# Editing a nanobody against a Herbiconiux carboxylesterase

The target was pimeloyl-ACP methyl ester carboxylesterase from Herbiconiux.

Target sequence, possibly a single domain: MPVVMSQGVRIAYERFGDPAHPPVLLVHGFASSRDGNWLRAGWARPLIEGGFSGVAVDLRGHGESDRPRAIGAYGPARFHADLVGVLDELGLDSAHLLGYSLGARLSWELALRHPARVRSLVLGGMPVSGSFVGFDLAQARAAVEHAAGVDDPTTARYLAMMRADAGNDPQALLRLAEAVRRREFRPRERIPHQDMLIVAGSDDDIAAESEQLAAVIPHAAFLALPGRNHINAITSRVFKQATVEFLRSHA

Starting nanobody, numbered sequentially along its chain: DVQLVESGGGSVQAGGSLRLSCAASGRTISTFTVAWFRQAPGKEREFVVAINAYSGKTSYADSVKGRFTISVDNAKDTVYLQMNSLKPEDTAVYYCAAALWDSYRSRLYTYWGLGTQVTVSS

Predicted complex (target, then binder):
């Protein structure tokens, strides 16, 4: 597995398609991985057929990347340095970004901090109203460390996400969630200049207000995925097809 | 690839009606949002109306609400624009456009027809 060293953390990534084709950096969501969010969900083939190459990254704390347990390891500058480090390792001056959930927020933020590195944005399931809202980290920590009960549906849902992959490290993921929540996500205050496609499942509470956000951004388009929730949106053929069409229009 | 062909343009007196058609070929229209834009001489292209062919959701510019009605016939891959109570200020070239996403911005549409002239005389 190819890795890049980023501030003492190994960041795993996987390439697919013809490296001479325009690159797409694929950034997965919380408690997922490059494999689960993108490859097993069938994203490589449509992107390759659309004339793109891909770079799927395991975020720090996930997949085959290192999983530091210090909360200071999950600052936003750390995630952004990781993504830039992957681009630099591959000799890529810029890429299109395809981000889902946490990965969509990180892609938005990267476009603000390193605008010359980002060609366009496709942002699915983005937590427009805030990340990890209602996630009771103290209750979650007690559940992870002591098998304590959880009486809050939001906290139970995040714990279920963390436990869905036996390869996850719940202790690292809890520190990640705490660090990410400490920094408020306010997408209406600063808007990346790149053209963007904002995508949300119609049943996705976490991505609520995505249509409203897109409506106030002149260079944003919006796509609703009918009947899709936060979990199953990434398997949508409509999402994949619209992504490829959007990227081709902005290659 | 999608090709879009407009028809139904022409001349009419103020208060009259016209029906525009946008026929799509190459791909089924049911996955697209289809919009009408118009451009009068010396003016910028402006949004008129859109329909999401899958969901049926419509959006109208304020200047045409209550007078124009958009519809889709997915079996014929055709979008219709019924224009009633026409005014001289509706005079423009009307363009059909399509994309796999919703937008009111002409720049974000992928496929375009060549346009059809609508002239409304006083």
């Amino acid at each position: 597995m190819p890795v890049v060293m980023s501030q003492g953390v190994r960041i795993a990534y996987e390439r697919f398609g013809d490296p001479a084709h325009p690159p797409v950096l694929l950034v997965h969501g919380f408690a997922s991985s490059r494999d689960g969010n993108w490859l097993r969900a069938g994203w490589a083939r449509p992107l390759i057929e659309g004339g793109f190459s891909g770079v799927a990254v395991d975020l720090r704390g996930h997949g085959e990347s290192d999983r530091p347990r210090a909360i200071g390891a999950y600052g936003p500058a750390r995630f952004h340095a990781d993504l830039v480090g992957v681009l630099d390792e591959l000799g890529l001056d810029s890429a299109h970004l395809l981000g889902y959930s946490l990965g969509a927020r990180l892609s938005w933020e990267l476009a603000l901090r390193h605008p010359a590195r980002v060609r366009s944005l496709v942002l699915g399931g983005m937590p427009v109203s805030g990340s990890f809202v209602g996630f009771d980290l103290a209750q979650a920590r007690a559940a992870v460390e002591h098998a304590a009960g959880v009486d809050d549906p939001t906290t139970a849902r995040y714990l279920a996400m963390m436990r869905a992959d036996a390869g996850n490290d719940p202790q690292a993921l809890l520190r990640l969630a705490e660090a990410v929540r400490r920094r408020e996500f306010r997408p209406r205050e600063r808007i990346p200049h790149q053209d963007m496609l904002i995508v949300a499942g119609s049943d996705d509470d976490i991505a609520a207000e995505s249509e409203q956000l897109a409506a106030v951004i002149p260079h944003a388009a919006f796509l609703a995925l009918p009947g899709r929730n936060h979990i199953n949106a990434i398997t949508s053929r409509v999402f994949k097809q619209a992504t490829v069409e959007f990227l081709r229009s902005h290659a | 690839d999608v090709q879009l062909v407009e028809s139904g343009g022409g001349s009419v007196q103020a208060g009259g009606s016209l029906r525009l058609s946008c026929a799509a070929s190459g791909r089924t229209i049911s996955t697209f949002t289809v919009a009408w834009f118009r451009q009068a001489p010396g003016k910028e292209r402006e949004f008129v109306v859109a329909i999401n062919a899958y969901s049926g959701k419509t959006s109208y510019a304020d200047s045409v609400k209550g007078r124009f009605t958009i519809s889709v016939d997915n079996a014929k891959d055709t979008v219709y624009l019924q224009m009633n109570s026409l005014k001289p200020e509706d005079t423009a070239v009307y363009y059909c456009a399509a994309a796999l996403w919703d937008s009111y911005r002409s720049r974000l549409y992928t496929y375009w027809g060549l346009g059809t002239q609508v002239t409304v005389s006083s």

All structures and binding outcomes here were predicted by a model, and none was measured.

## Variant 1

The CDR3 edits W101->M, D102->E and Y104->F were expected to hurt badly compared with the starting baseline. W101 had packed against target L197, A221, A242, E245 and F246, and the variant could not be placed reliably. Losing that broad ring was a plausible cause, though the edits were not separated.

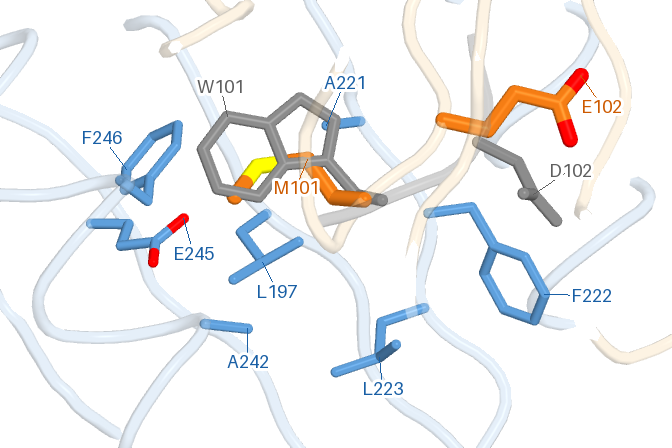
W101->M and D102->E near target L197, F222 and F246, with old side chains gray, new ones orange and target residues blue. Dashes in these pictures mark polar contacts in a single prediction; the discussion ignores those that don't recur across predictions.

## Variant 2

With D102->F, R107->H and Y111->S in CDR3, the predicted effect was positive, making this the baseline. F102 kept a backbone hydrogen bond to target F222 while removing a negative charge near target E211. H107 replaced a salt bridge to target D195 with a hydrogen bond, and S111 gave up the tyrosine's bond to target E245. Binder S103 gained contacts with target A220 and A221, and Y104 with target A215, so a closer fit of the loop may have outweighed the losses.

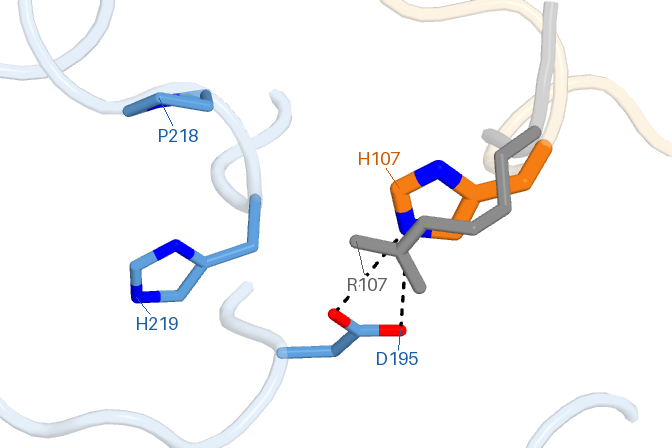
R107->H beside target D195, P218 and H219.

## Variant 3

L100->W, F102->N and L108->S made a variant far inferior by the score. No dependable pose emerged. Binder L100 had rested on the target helix at Q241, A242 and E245, and L108 on target D195 and H219 through A221. Tryptophan may have crowded the first site, while serine may have been too small for the second.

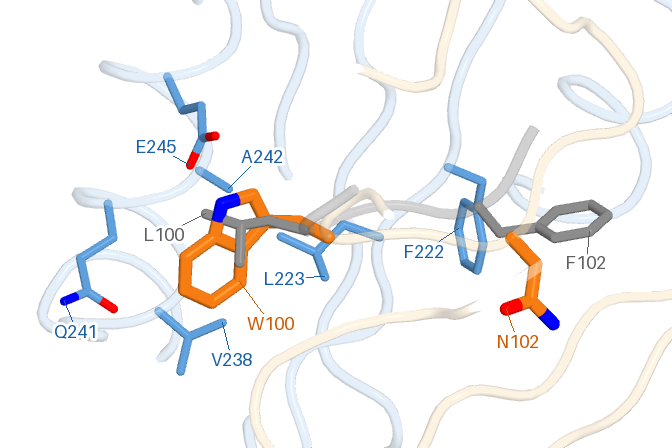
L100->W and F102->N, overlaid on the baseline pose, near target F222, Q241, A242 and E245.

## Variant 4

Combining R27->K in CDR1 with F102->Y and S103->N had a strongly negative predicted effect. The binder's position became uncertain. R27 had formed a salt bridge with target E245, and S103 had hydrogen-bonded to the backbone of target A220 while touching A221. Asparagine perhaps needed more room against that strand.

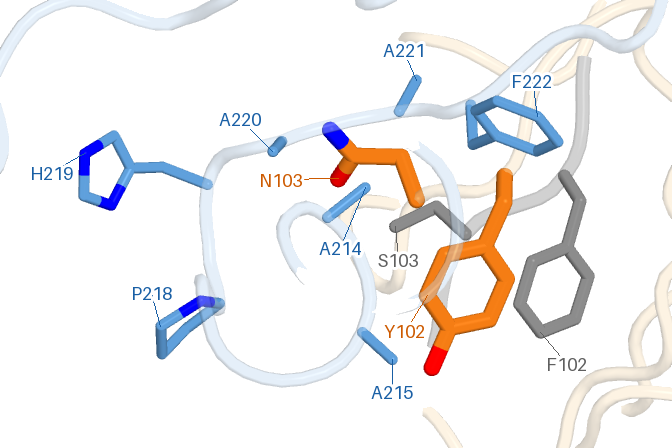
F102->Y and S103->N near target A220, A221 and F222.

## Variant 5

On its own, R105->L in CDR3 was expected to hurt greatly. The arginine had lain against P218 in a target loop, and the variant had no trustworthy pose. Leucine can also pack on proline, so the contacts did not explain the drop.

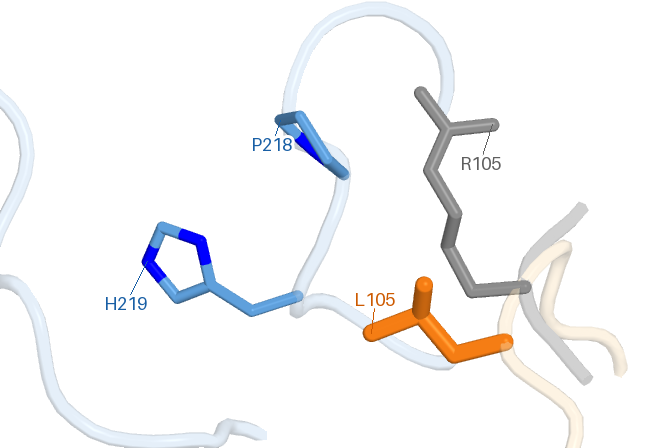
R105->L beside target P218 and H219.

## Variant 6

Y54->I in CDR2, together with S103->A and R105->L, was superior by the score and became the baseline. L105 now covered target H219 as well as P218, and binder H107 packed against target D195. A103 still touched target A221 but lost the hydrogen bond to A220. I54 left target P226, and binder L108 left target A220 and A221. Since R105->L had fared poorly alone, its value apparently depended on the accompanying edits.

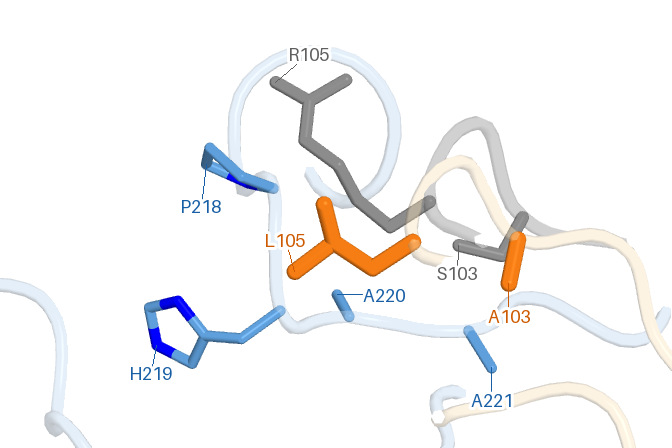
S103->A and R105->L along target P218, H219, A220 and A221.

## Variant 7

The predicted effect of R27->G, A103->L and L108->P was sharply negative. The model found no convincing placement. By then R27 only grazed target Q241, making the CDR3 edits likelier causes. Leucine added bulk where A103 met target A221, and proline could have distorted the loop where L108 met target D195 and H219.

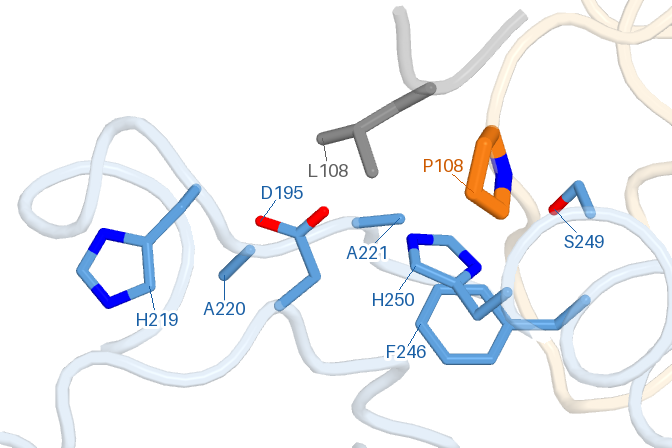
L108->P, superimposed on the baseline pose, near target D195, H219 and A221.

## Variant 8

K57->R in CDR2, with L100->Y and L108->M, was expected to hurt. R57 preserved the salt bridge to target E211. Y100 held target A242 and E245 but lost Q241, while M108 stayed on target D195 and exchanged H219 for A221. The two leucines may simply have fitted better.

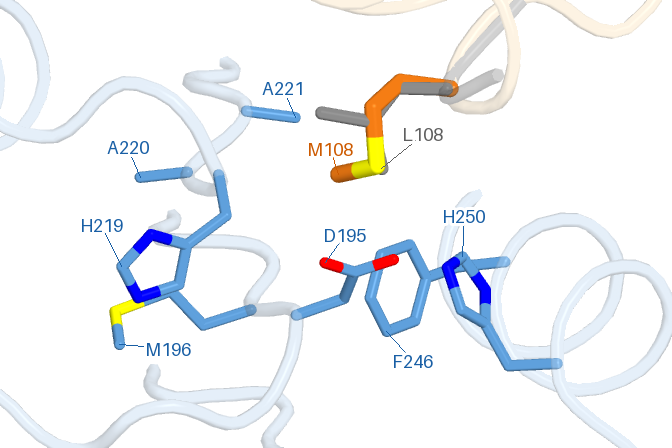
L108->M near target D195, H219 and A221.

## Variant 9

By the score, the CDR3 combination L100->R, F102->M and T110->K was markedly inferior. R100 gained a salt bridge to target E245 but lost Q241, and binder Y104 came off target A215. M102 kept the backbone bond to target F222, while K110 brushed target S249 where threonine had brushed E245. The new charge pair did not guarantee a better design, perhaps because packing suffered.

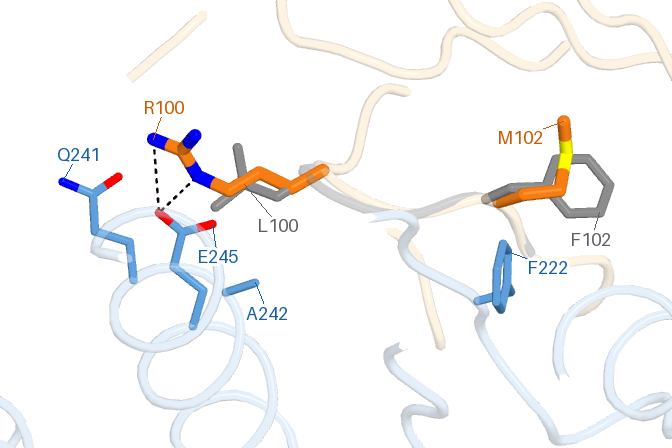
L100->R and F102->M near target F222, Q241, A242 and E245.

## Variant 10

For S55->D in CDR2, the predicted effect was about neutral, and the baseline stood. Neither side chain touched the target consistently, which probably left the added charge little to act on.

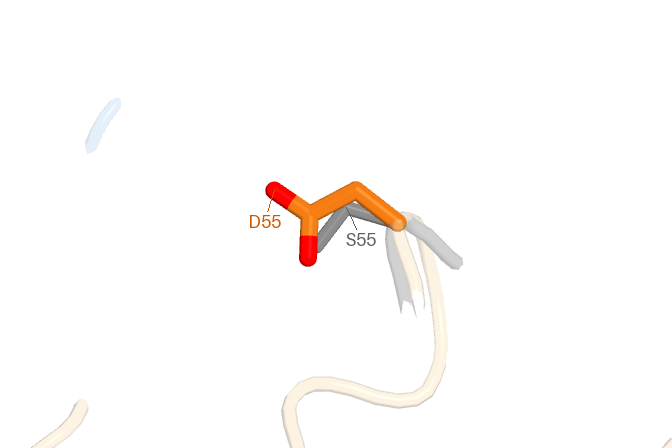
S55->D, with no target residue close enough to draw.

## Variant 11

A53->V in CDR2, W101->G and L105->R were together expected to hurt severely. No credible pose remained. A53 had made no lasting target contact, whereas L105 had covered target P218 and H219. Glycine removed the whole ring that had filled the space around target L197, A221 and F246, probably the greatest loss.

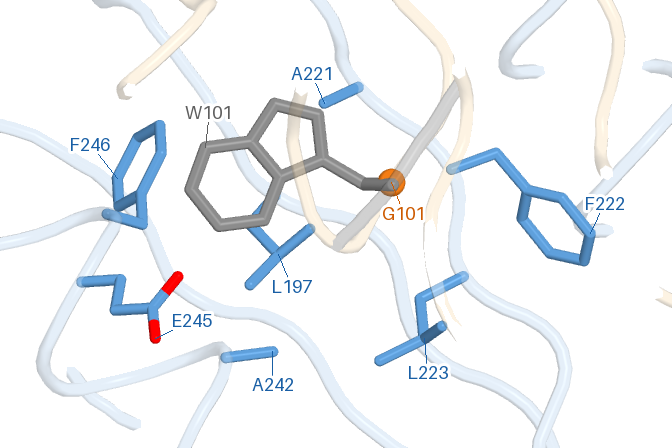
W101->G facing target L197, A221, A242, E245 and F246.

## Variant 12

L100->N, L105->F and L108->I proved much inferior by the score. The binding geometry was left unresolved. Asparagine put a polar group where L100 had packed on the target helix, and the other edits reshaped both leucines touching target H219. Any of these could have spoiled the fit.

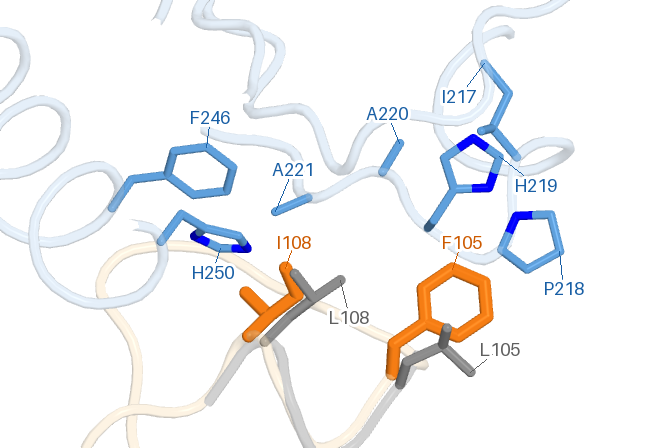
L108->I and L105->F, laid onto the baseline pose, near target P218 and H219.

## Variant 13

A large negative effect was predicted for L100->V, W101->F and L105->Y. F101 retained target L197, A221 and F246 but no longer reached A242 or E245, and V100 lost target Q241. Y105 kept leucine's partners, target P218 and H219. The smaller side chains at 100 and 101 seemed to cover too little of the helix.

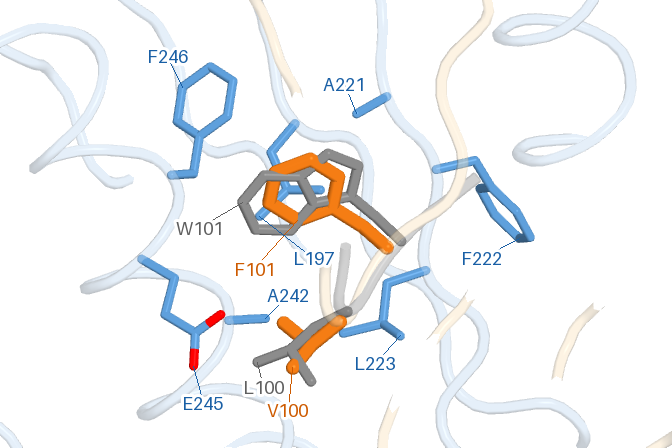
W101->F and L100->V near target L197, A221, A242, E245 and F246.

## Variant 14

T28->P in CDR1 was expected neither to help nor to hurt appreciably, so it was not kept. Both residues lacked stable target contacts, and the loop apparently tolerated the stiffer proline.

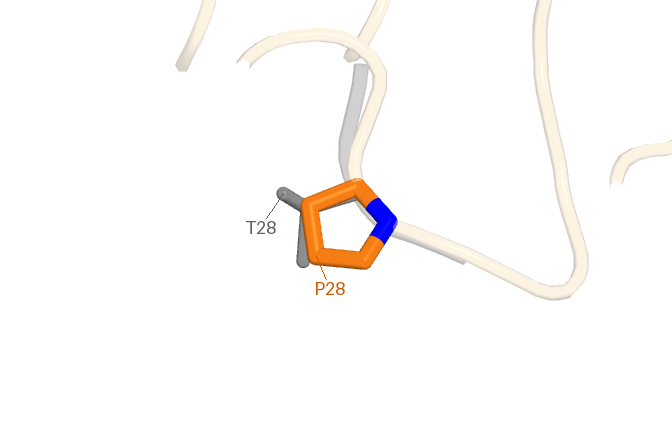
T28->P, with no target residue near enough to show.

## Variant 15

The single CDR3 edit Y104->R was expected to help, and it entered the baseline. Arginine kept the tyrosine's packing on target A215 and added a hydrogen bond to that residue's backbone. Its long, flexible side chain carries several donors suited to a carbonyl oxygen, which plausibly explained the gain.

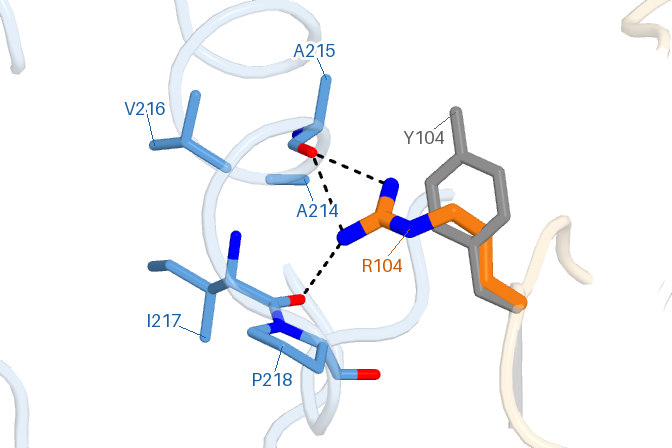
Y104->R beside target A214, A215 and V216.

## Variant 16

F32->Y in CDR1 and F102->D had a positive predicted effect, and both were carried forward. Neither residue at 32 held a target contact. D102 kept the backbone bond to target F222 but restored the negative charge near E211, and binder A103 lost its packing on target A221. These contacts did not account for the improvement, though they cautioned against crediting the earlier gain to D102->F.

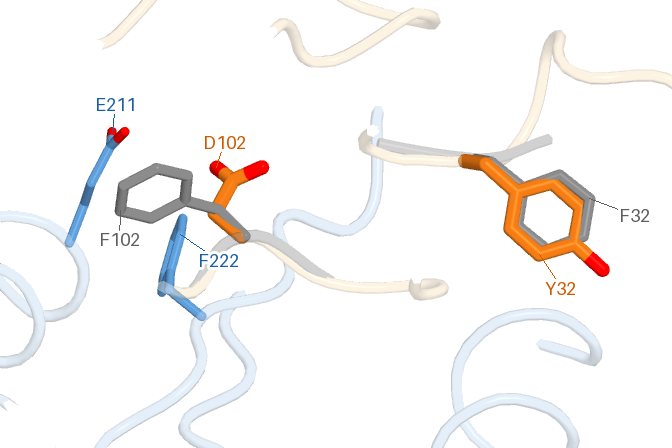
F102->D and F32->Y, with target E211 and F222.

## Variant 17

R27->H, K57->R and L100->H were inferior by the score. H27 lost a marginal contact with target Q241, and R57 maintained the salt bridge to target E211. H100 hydrogen-bonded to target E245 but gave up leucine's packing on Q241, A242 and E245, probably a poor exchange.

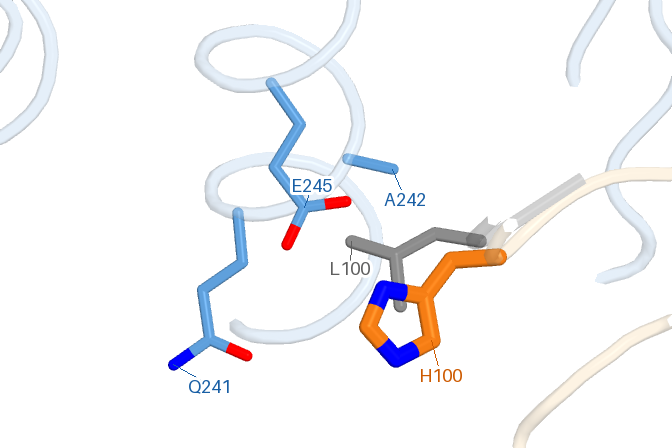
L100->H beside target Q241, A242 and E245.

## The resulting design and the target's preferences

Variant 16 was the best overall, far superior to the start by the score and with a confidently predicted interface. It carried F32->Y, Y54->I, S103->A, Y104->R, R105->L, R107->H and Y111->S, with position 102 back at aspartate.

Final sequence: DVQLVESGGGSVQAGGSLRLSCAASGRTISTYTVAWFRQAPGKEREFVVAINAISGKTSYADSVKGRFTISVDNAKDTVYLQMNSLKPEDTAVYYCAAALWDARLSHLYTSWGLGTQVTVSS

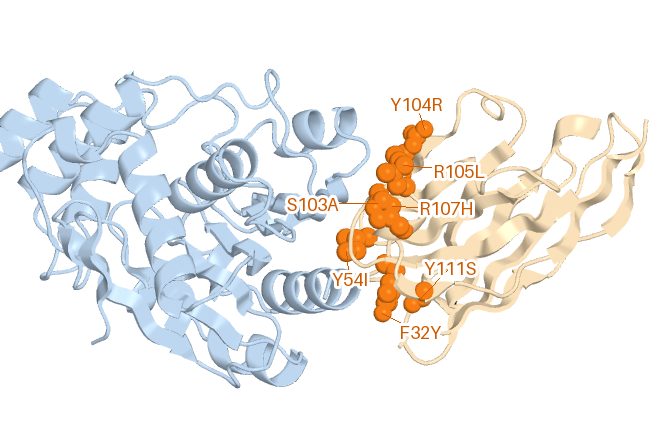
The whole final complex, with the target pale blue, the binder pale orange and side chains that differ from the start as orange spheres.

The predictions favored an interface carried by CDR3. At its center were a large aromatic, W101, spanning target L197, A221, A242, E245 and F246, and a medium-sized hydrophobic residue, L100, on target Q241, A242 and E245. Binder L108 lay on target D195 and H219, and L105 on target P218 and H219, although L105 was favored only alongside Y54->I and S103->A.

Polar contacts surrounded this packing: binder K57 paired with target E211, while H107 and T110 hydrogen-bonded to target D195 and E245, respectively. Binder position 102 bonded to target F222 through its backbone and accepted either aspartate or phenylalanine. Small residues were favored at 103. So was arginine at 104, although its bond to target A215 was not among the final model's main contacts.

The predictions argued against shrinking W101, enlarging residue 103, replacing L108, or trading L100's packing for a polar bond. Each of these was tried only in combination, so the individual costs remained uncertain. Single edits away from the target, at binder positions 28 and 55, offered no predicted benefit.